Shaping a minibinder against a globin-sensor domain

The target is a globin-sensor domain-containing protein from Bacillaceae, possibly just one domain of it. Its site is mostly helical and mixes aromatic and aliphatic side chains with several arginines.

Target sequence: MSNTLEQEKIGELVDRFYSKLIKDSYYSAMFAERGVDIELLKSRQRSFISRLVTDDSPADDEKNVKQVNERHPFQTTPERAGIWMRTMEETINEMEIEDSIKLNLVEKIRKLMNHLINK

The starting binder, 79 residues long: PSPEERIEEIFEELLEDGPPDPDAVEDALEELRRIIANEGDPEEREELEELYDDSLDIIFFLLVISGASAEAFRVVQRQ

Predicted starting complex, target first:
């Protein structure tokens, strides 16, 4: 409870993140070409991040976040995923929030990203 | 299997290879809705509805990082 990120800060994080992400030529073009409703996407990302920073579900966190044992690494979209992850890390690090919250959030997101890429 | 276990299986199947196929996304969401509609316990149904919302959030995220088709985005955005 006391270590959870406030909803106002989650909204700021998402707004700043997507403001940066749409400056990237790949993501900007993809959002336009695929008809992505960016405001809906941001709304969903606020909800997603809110649940991610709620650390009262250790089993769910461990289930969703694992270091990947790879028999054969799949290098699907490494540039896209890299742009996304670096942009998110930069945004989190710029936020005026406690360093422990920054580190925890970056680690949770990175583990999820690694799981998705290496599946 | 429990409704929660079936939901997890649906996600595992959806995530197997590359960007999710639009029809597969729609079929998964329809099955999730059927599971919720068939749950008679109001408290459990509420928990399943929260899981459904979380599922949409995760699917949307996956479509973005995988570069999914416009049709796949339309399926998720309609929900």

The binder meets the site mainly through its third and fourth helices. All structures and binding changes here are computed, not measured. Each design adds edits to the working design, meaning the best binder so far.

The first design has glutamine in place of Glu8, leucine in place of Phe60 and serine in place of Ile65. Glu8, in helix 1, makes no lasting contact. In helix 3, Phe60 rests on target Leu40, Leu41 and Arg44, and Ile65 on target Trp84, Met113 and Leu116. This binder is predicted to engage the target far less tightly than the starting one does. No reliable bound structure emerges. Serine may be too small and polar for that hydrophobic patch, but the edits cannot be separated.

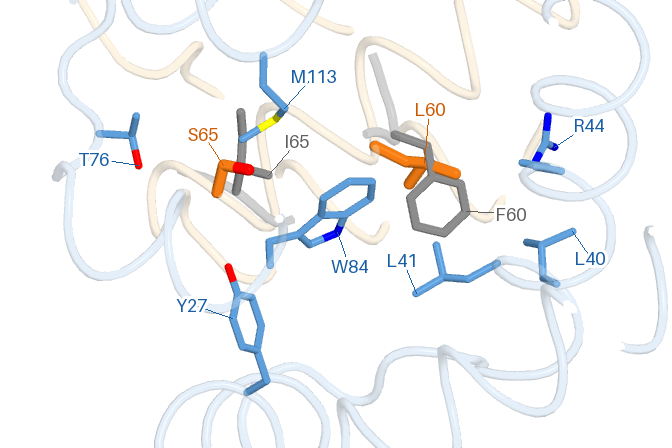
Ser65 and Leu60 (orange) replace the old binder side chains (gray), with target Leu41, Arg44, Trp84 and Met113 (blue). In every panel, a dashed line is a polar contact in that particular model; the discussion ignores those that don't recur across predictions.

Next, helix 3 takes isoleucine in place of Phe61, which touches target Trp84, Leu112, Met113 and Leu116, and threonine in place of Ser66, whose backbone hydrogen-bonds to target Arg80. The edited binder is predicted to outbind the working design and replaces it. Ile61 meets target Gln45, Phe48 and Trp84, while Thr66 grazes target Tyr26 and Arg80. A smaller hydrophobic residue may fit better beside Trp84, though either edit could be responsible.

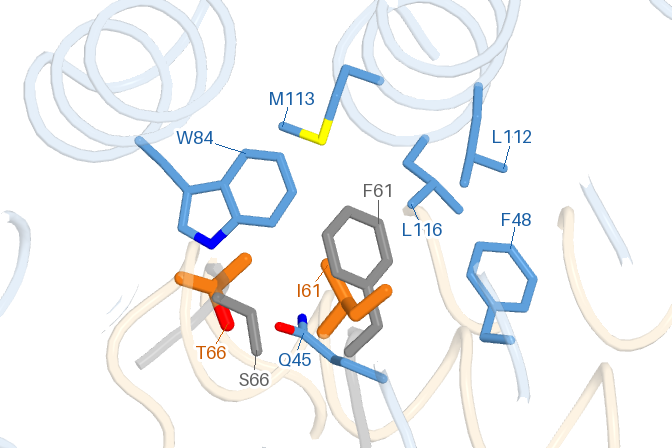
The Ile61 and Thr66 edits, with target Gln45, Phe48 and Trp84.

Now consider aspartate in place of Phe60, and lysine in place of both Leu62 and Ala70. Phe60 lies against target Leu40, Leu41 and Arg44, Leu62 brushes target Leu116, and Ala70, in helix 4, touches target Arg34. With these edits, the target is expected to be engaged better than by the working design, so all three carry forward. Asp60 keeps the Leu41 contact and forms a salt bridge with Arg44, Lys62 hydrogen-bonds to the Leu116 backbone, and Lys70 stays on Arg34. Elsewhere, binder Glu12 gains a hydrogen bond to target His115, while binder Asp57 loses its salt bridges. The new polar pairings plausibly outweigh the losses.

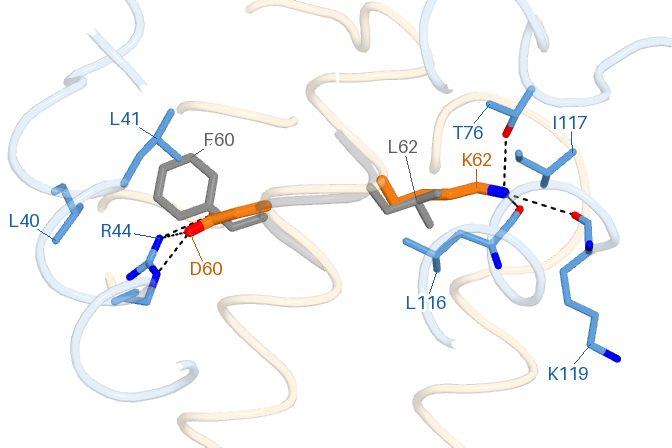
The Asp60 and Lys62 edits, with target Leu41, Arg44 and Leu116.

Helix 3 then receives phenylalanine in place of Asp54, which touches target Phe48 and pairs with target Arg51, and leucine in place of Ile59, which has no steady partner. In the model, this binder engages the target about as tightly as the working design does, and neither edit is kept. Phe54 contacts target Phe48, Arg51 and Leu52, while Leu59 stays uninvolved. Added nonpolar contact may offset the lost salt bridge.

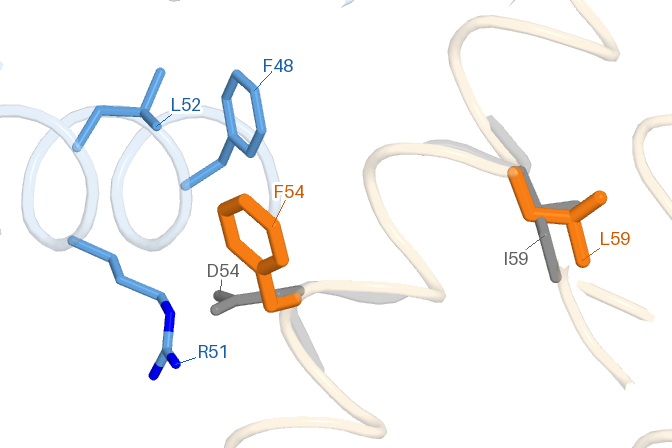
The Phe54 and Leu59 edits, with target Phe48, Arg51 and Leu52.

Leucine in place of Ile59 returns with alanine in place of Asp57, which touches target Arg44, Gln45 and Phe48 and hydrogen-bonds to the Gln45 backbone. This binder is computed to outbind the working design, and both edits are adopted. Ala57 still meets Arg44 and Phe48, and binder Ile58 now reaches target Leu116. Since Leu59 again has no steady contact, alanine is the likelier contributor, perhaps because it avoids burying a charge that has lost its salt bridges.

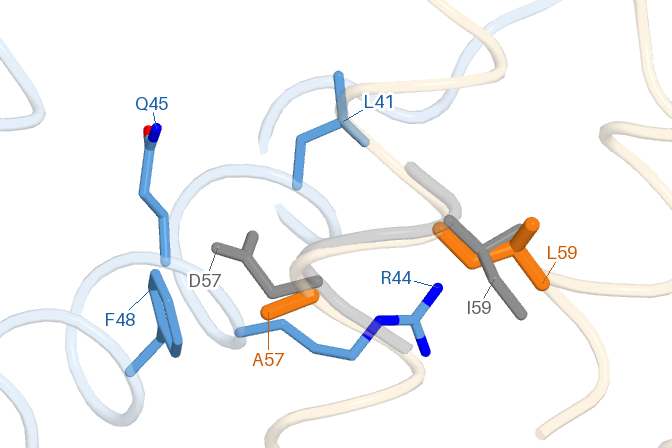
The Ala57 and Leu59 edits, with target Arg44, Gln45 and Phe48.

Another design has phenylalanine in place of Leu15, glutamine in place of Glu50 and leucine in place of Ile61. Leu15, in helix 1, touches target Leu116, Glu50 touches target Arg51, and Ile61 now sits against target Trp84, Met113 and Leu116. With these edits, the target is predicted to be engaged worse than by the working design. Those contacts persist and Leu61 adds target Leu112, though binder Glu12 no longer rests against target His115. Side-chain shape may matter, but the contacts give no clear explanation.

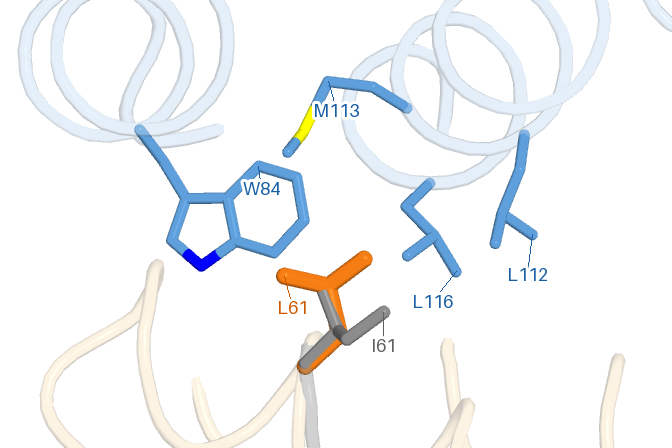
The Leu61 edit, with target Trp84, Leu112, Met113 and Leu116.

Next come glutamate in place of Gly18, threonine in place of Val64 and tryptophan in place of Phe73. Gly18, in a loop, grazes target Phe74. Val64 nestles against target Tyr27, Met30 and Phe31, and Phe73 against target Met30, Arg34 and Val36. The binder bearing these edits is expected to hold about as tightly as the working design, which stays. Glu18 hydrogen-bonds to target Thr77, Thr64 keeps valine's partners, and Trp73 adds target Leu41. The cost of taking polar groups out of water may cancel these gains.

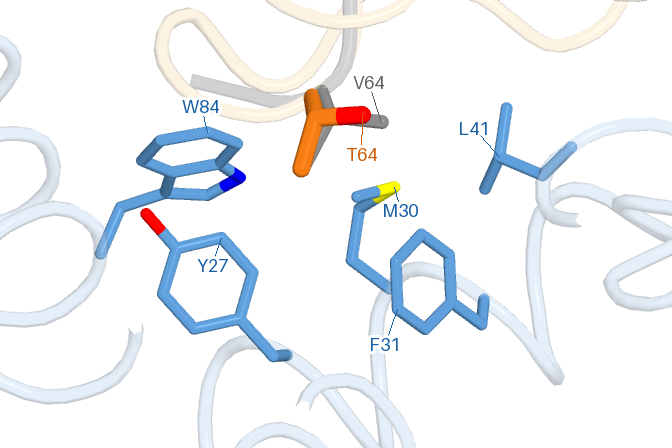
The Thr64 edit, with target Tyr27, Met30 and Phe31.

Threonine in place of Val64, on that same patch, is then paired with phenylalanine in place of Asp54, the partner of target Arg51. This binder roughly matches the working design in predicted affinity and is set aside. Phe54 again adds target Leu52, while Thr64 keeps target Tyr27 and Phe31 but loses Met30 and a backbone hydrogen bond to target Tyr26. Threonine's valine-like shape probably makes it tolerable.

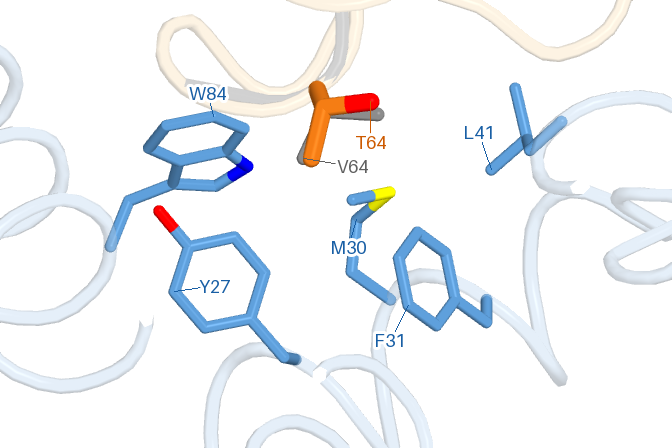
The Thr64 edit, with target Tyr27, Phe31 and Leu41.

The following design has valine in place of Gly18, near target Phe74, and leucine in place of Gln77, a helix 4 residue that touches target Asp37 and Leu40 and hydrogen-bonds to the Asp37 backbone. As modelled, the target is engaged about as well as by the working design, which stands. Val18 skims target Lys119, and Leu77 lies on target Leu40 and Leu41, apparently an even trade of hydrogen bonding for hydrophobic contact.

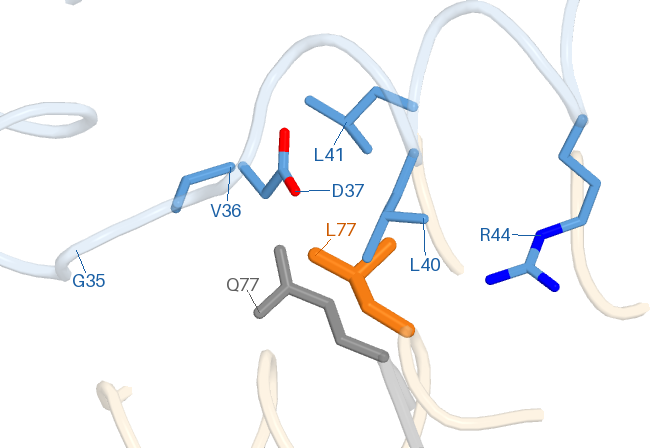
The Leu77 edit, with target Asp37, Leu40 and Leu41.

Now glutamate in place of binder Leu51, which has no steady contact, accompanies phenylalanine in place of Asp54, beside target Phe48 and Arg51. This binder is predicted to engage about as tightly as the working design does and is not retained. Glu51 takes over the salt bridge to Arg51 while Phe54 reaches target Leu52. Small losses elsewhere, at target His115 and Met30, might explain why having both brings no gain.

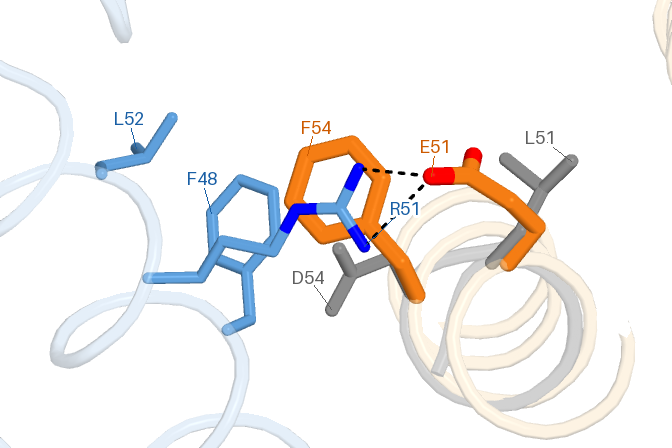
The Phe54 and Glu51 edits, with target Phe48, Arg51 and Leu52.

Glutamine in place of Glu50 and arginine in place of Lys70 alter residues lying against target Arg51 and Arg34, respectively. The binder with these edits approximately matches the working design in computed binding, so nothing changes. Gln50 only brushes Arg51, while Arg70 keeps Arg34 and hydrogen-bonds to the backbone of target Glu33. A small loss and a small gain may balance.

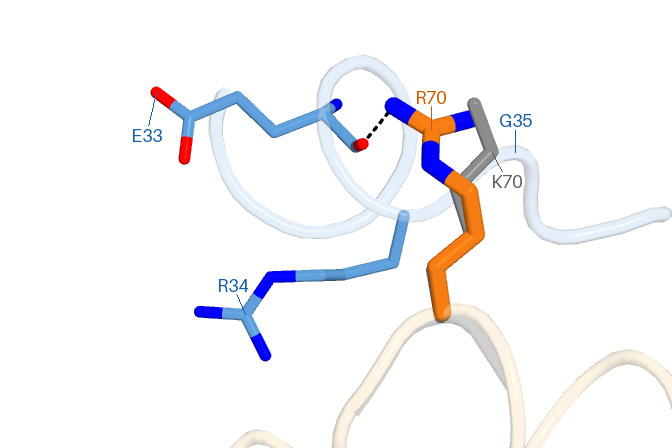
The Arg70 edit, with target Glu33 and Arg34.

Consider next asparagine in place of Asp60, which pairs with target Arg44, and leucine in place of Lys62, which bonds to the backbone of target Leu116. With both edits, the target is expected to be engaged worse than by the working design. Asn60 offers Arg44 a hydrogen bond instead of a salt bridge. Leu62, whose side chain cannot donate a hydrogen bond, shifts to target Phe74. This suggests that at least one of the two charged residues matters.

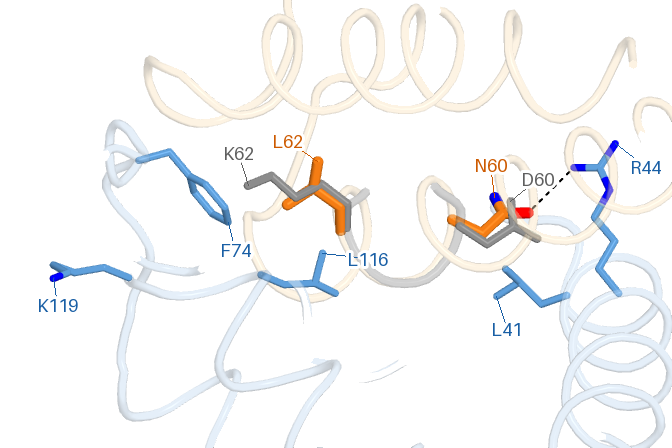
The Asn60 and Leu62 edits, with target Arg44, Phe74 and Leu116.

Aspartate in place of Glu50 and leucine in place of Asp54 change two neighbours of target Arg51. The binder bearing them is modelled to engage about as tightly as the working design, which remains. Leu54 touches only target Phe48, while Asp50 forms a salt bridge and a backbone hydrogen bond with Arg51. The charge pairing seems simply to relocate.

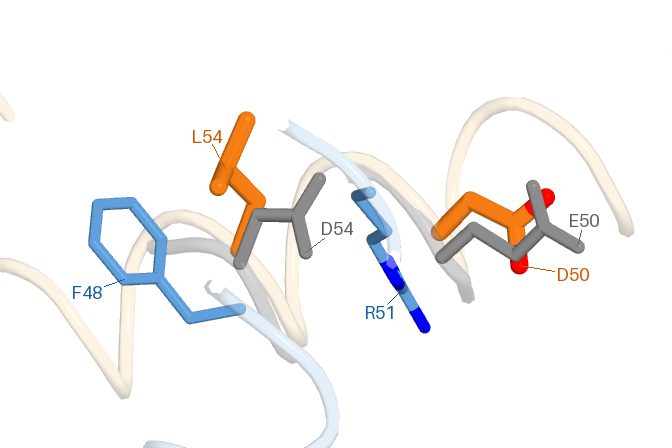
The Leu54 and Asp50 edits, with target Phe48 and Arg51.

Serine in place of Glu8, which lacks a steady partner, comes with phenylalanine in place of Asp54, at target Phe48 and Arg51. This binder is predicted to roughly match the working design and is not kept. Ser8 stays off the interface, and Phe54 again exchanges the salt bridge for contact with target Leu52, evidently at little net cost.

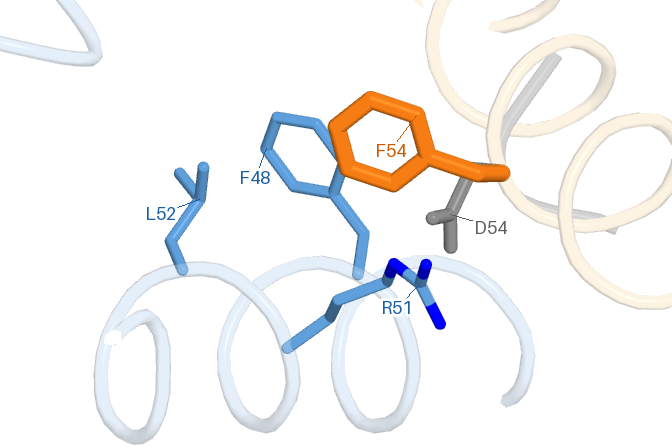
The Phe54 edit, with target Phe48, Arg51 and Leu52.

Another design puts glutamate in place of Asp54, the partner of target Arg51, and threonine in place of Ser69, a loop residue grazing target Arg34. By computation, the target is engaged about as well as by the working design, which is retained. Thr69 behaves like serine, and Glu54 keeps only target Phe48, suggesting that this salt bridge is dispensable.

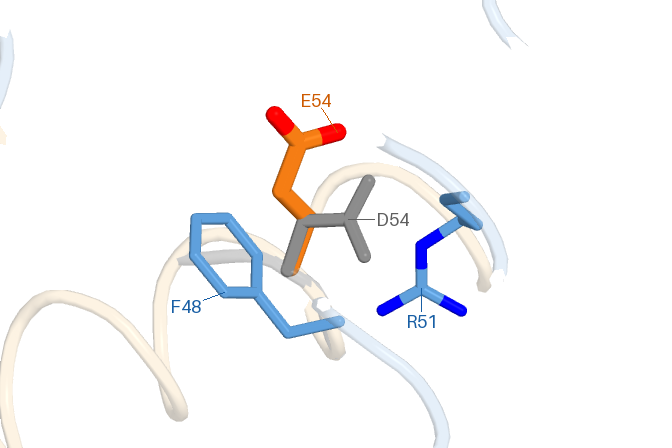
The Glu54 edit, with target Phe48 and Arg51.

Leucine then appears in place of both Glu16, a loop residue brushing target Lys119, and Gln77, which meets target Asp37 and Leu40. This binder is expected to engage about as tightly as the working design does and is not adopted. Leu16 remains peripheral, and Leu77 again gives up Asp37 for target Leu41, so this edge seems to accept either chemistry.

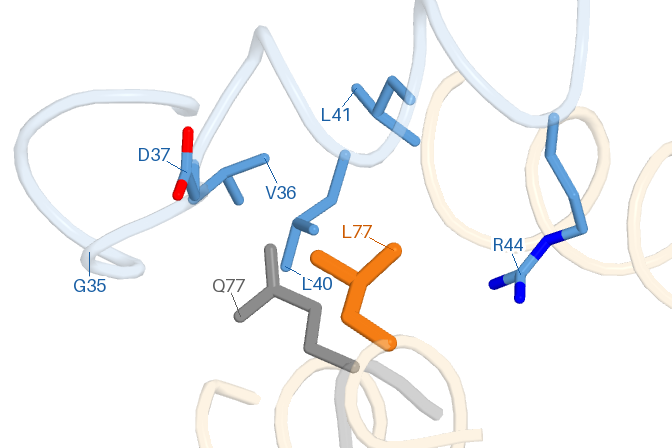
The Leu77 edit, with target Asp37, Leu40 and Leu41.

The best design overall carries Ala57, Leu59, Asp60, Ile61, Lys62, Thr66 and Lys70. It is predicted to bind far better than the starting binder, with a confidently modelled interface.

Its sequence: PSPEERIEEIFEELLEDGPPDPDAVEDALEELRRIIANEGDPEEREELEELYDDSLAILDIKLVITGASKEAFRVVQRQ

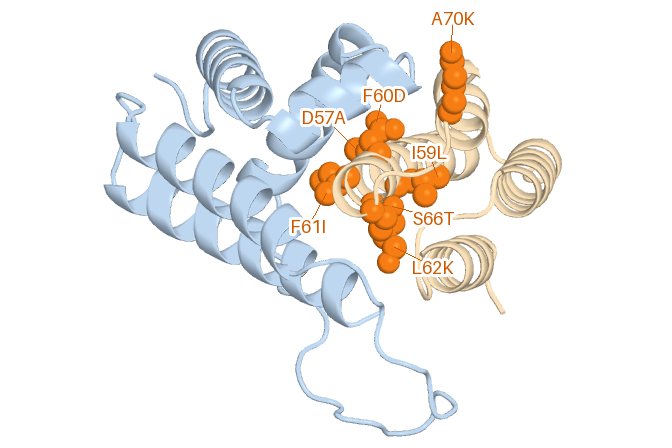
The whole final complex, with the target pale blue, the binder pale orange and the changed side chains as orange spheres.

The predictions favor a hydrophobic face on binder helix 3: a small, uncharged residue at 57 by target Phe48, isoleucines at 58, 61 and 65 across target Trp84, Leu112, Met113 and Leu116, and a valine-shaped residue at 64 against target Tyr27 and Phe31. Around it, they favor an acid at 60 for target Arg44 and lysine at 62 for the target Leu116 backbone, with an aromatic ring at 73 covering target Met30, Arg34 and Val36. Binder positions 50, 54 and 77 tolerate varied chemistry without predicted gain. The changes to avoid, each seen only alongside other edits, are a small polar residue at 65, leucine at 61, and neutralizing 60 and 62 together.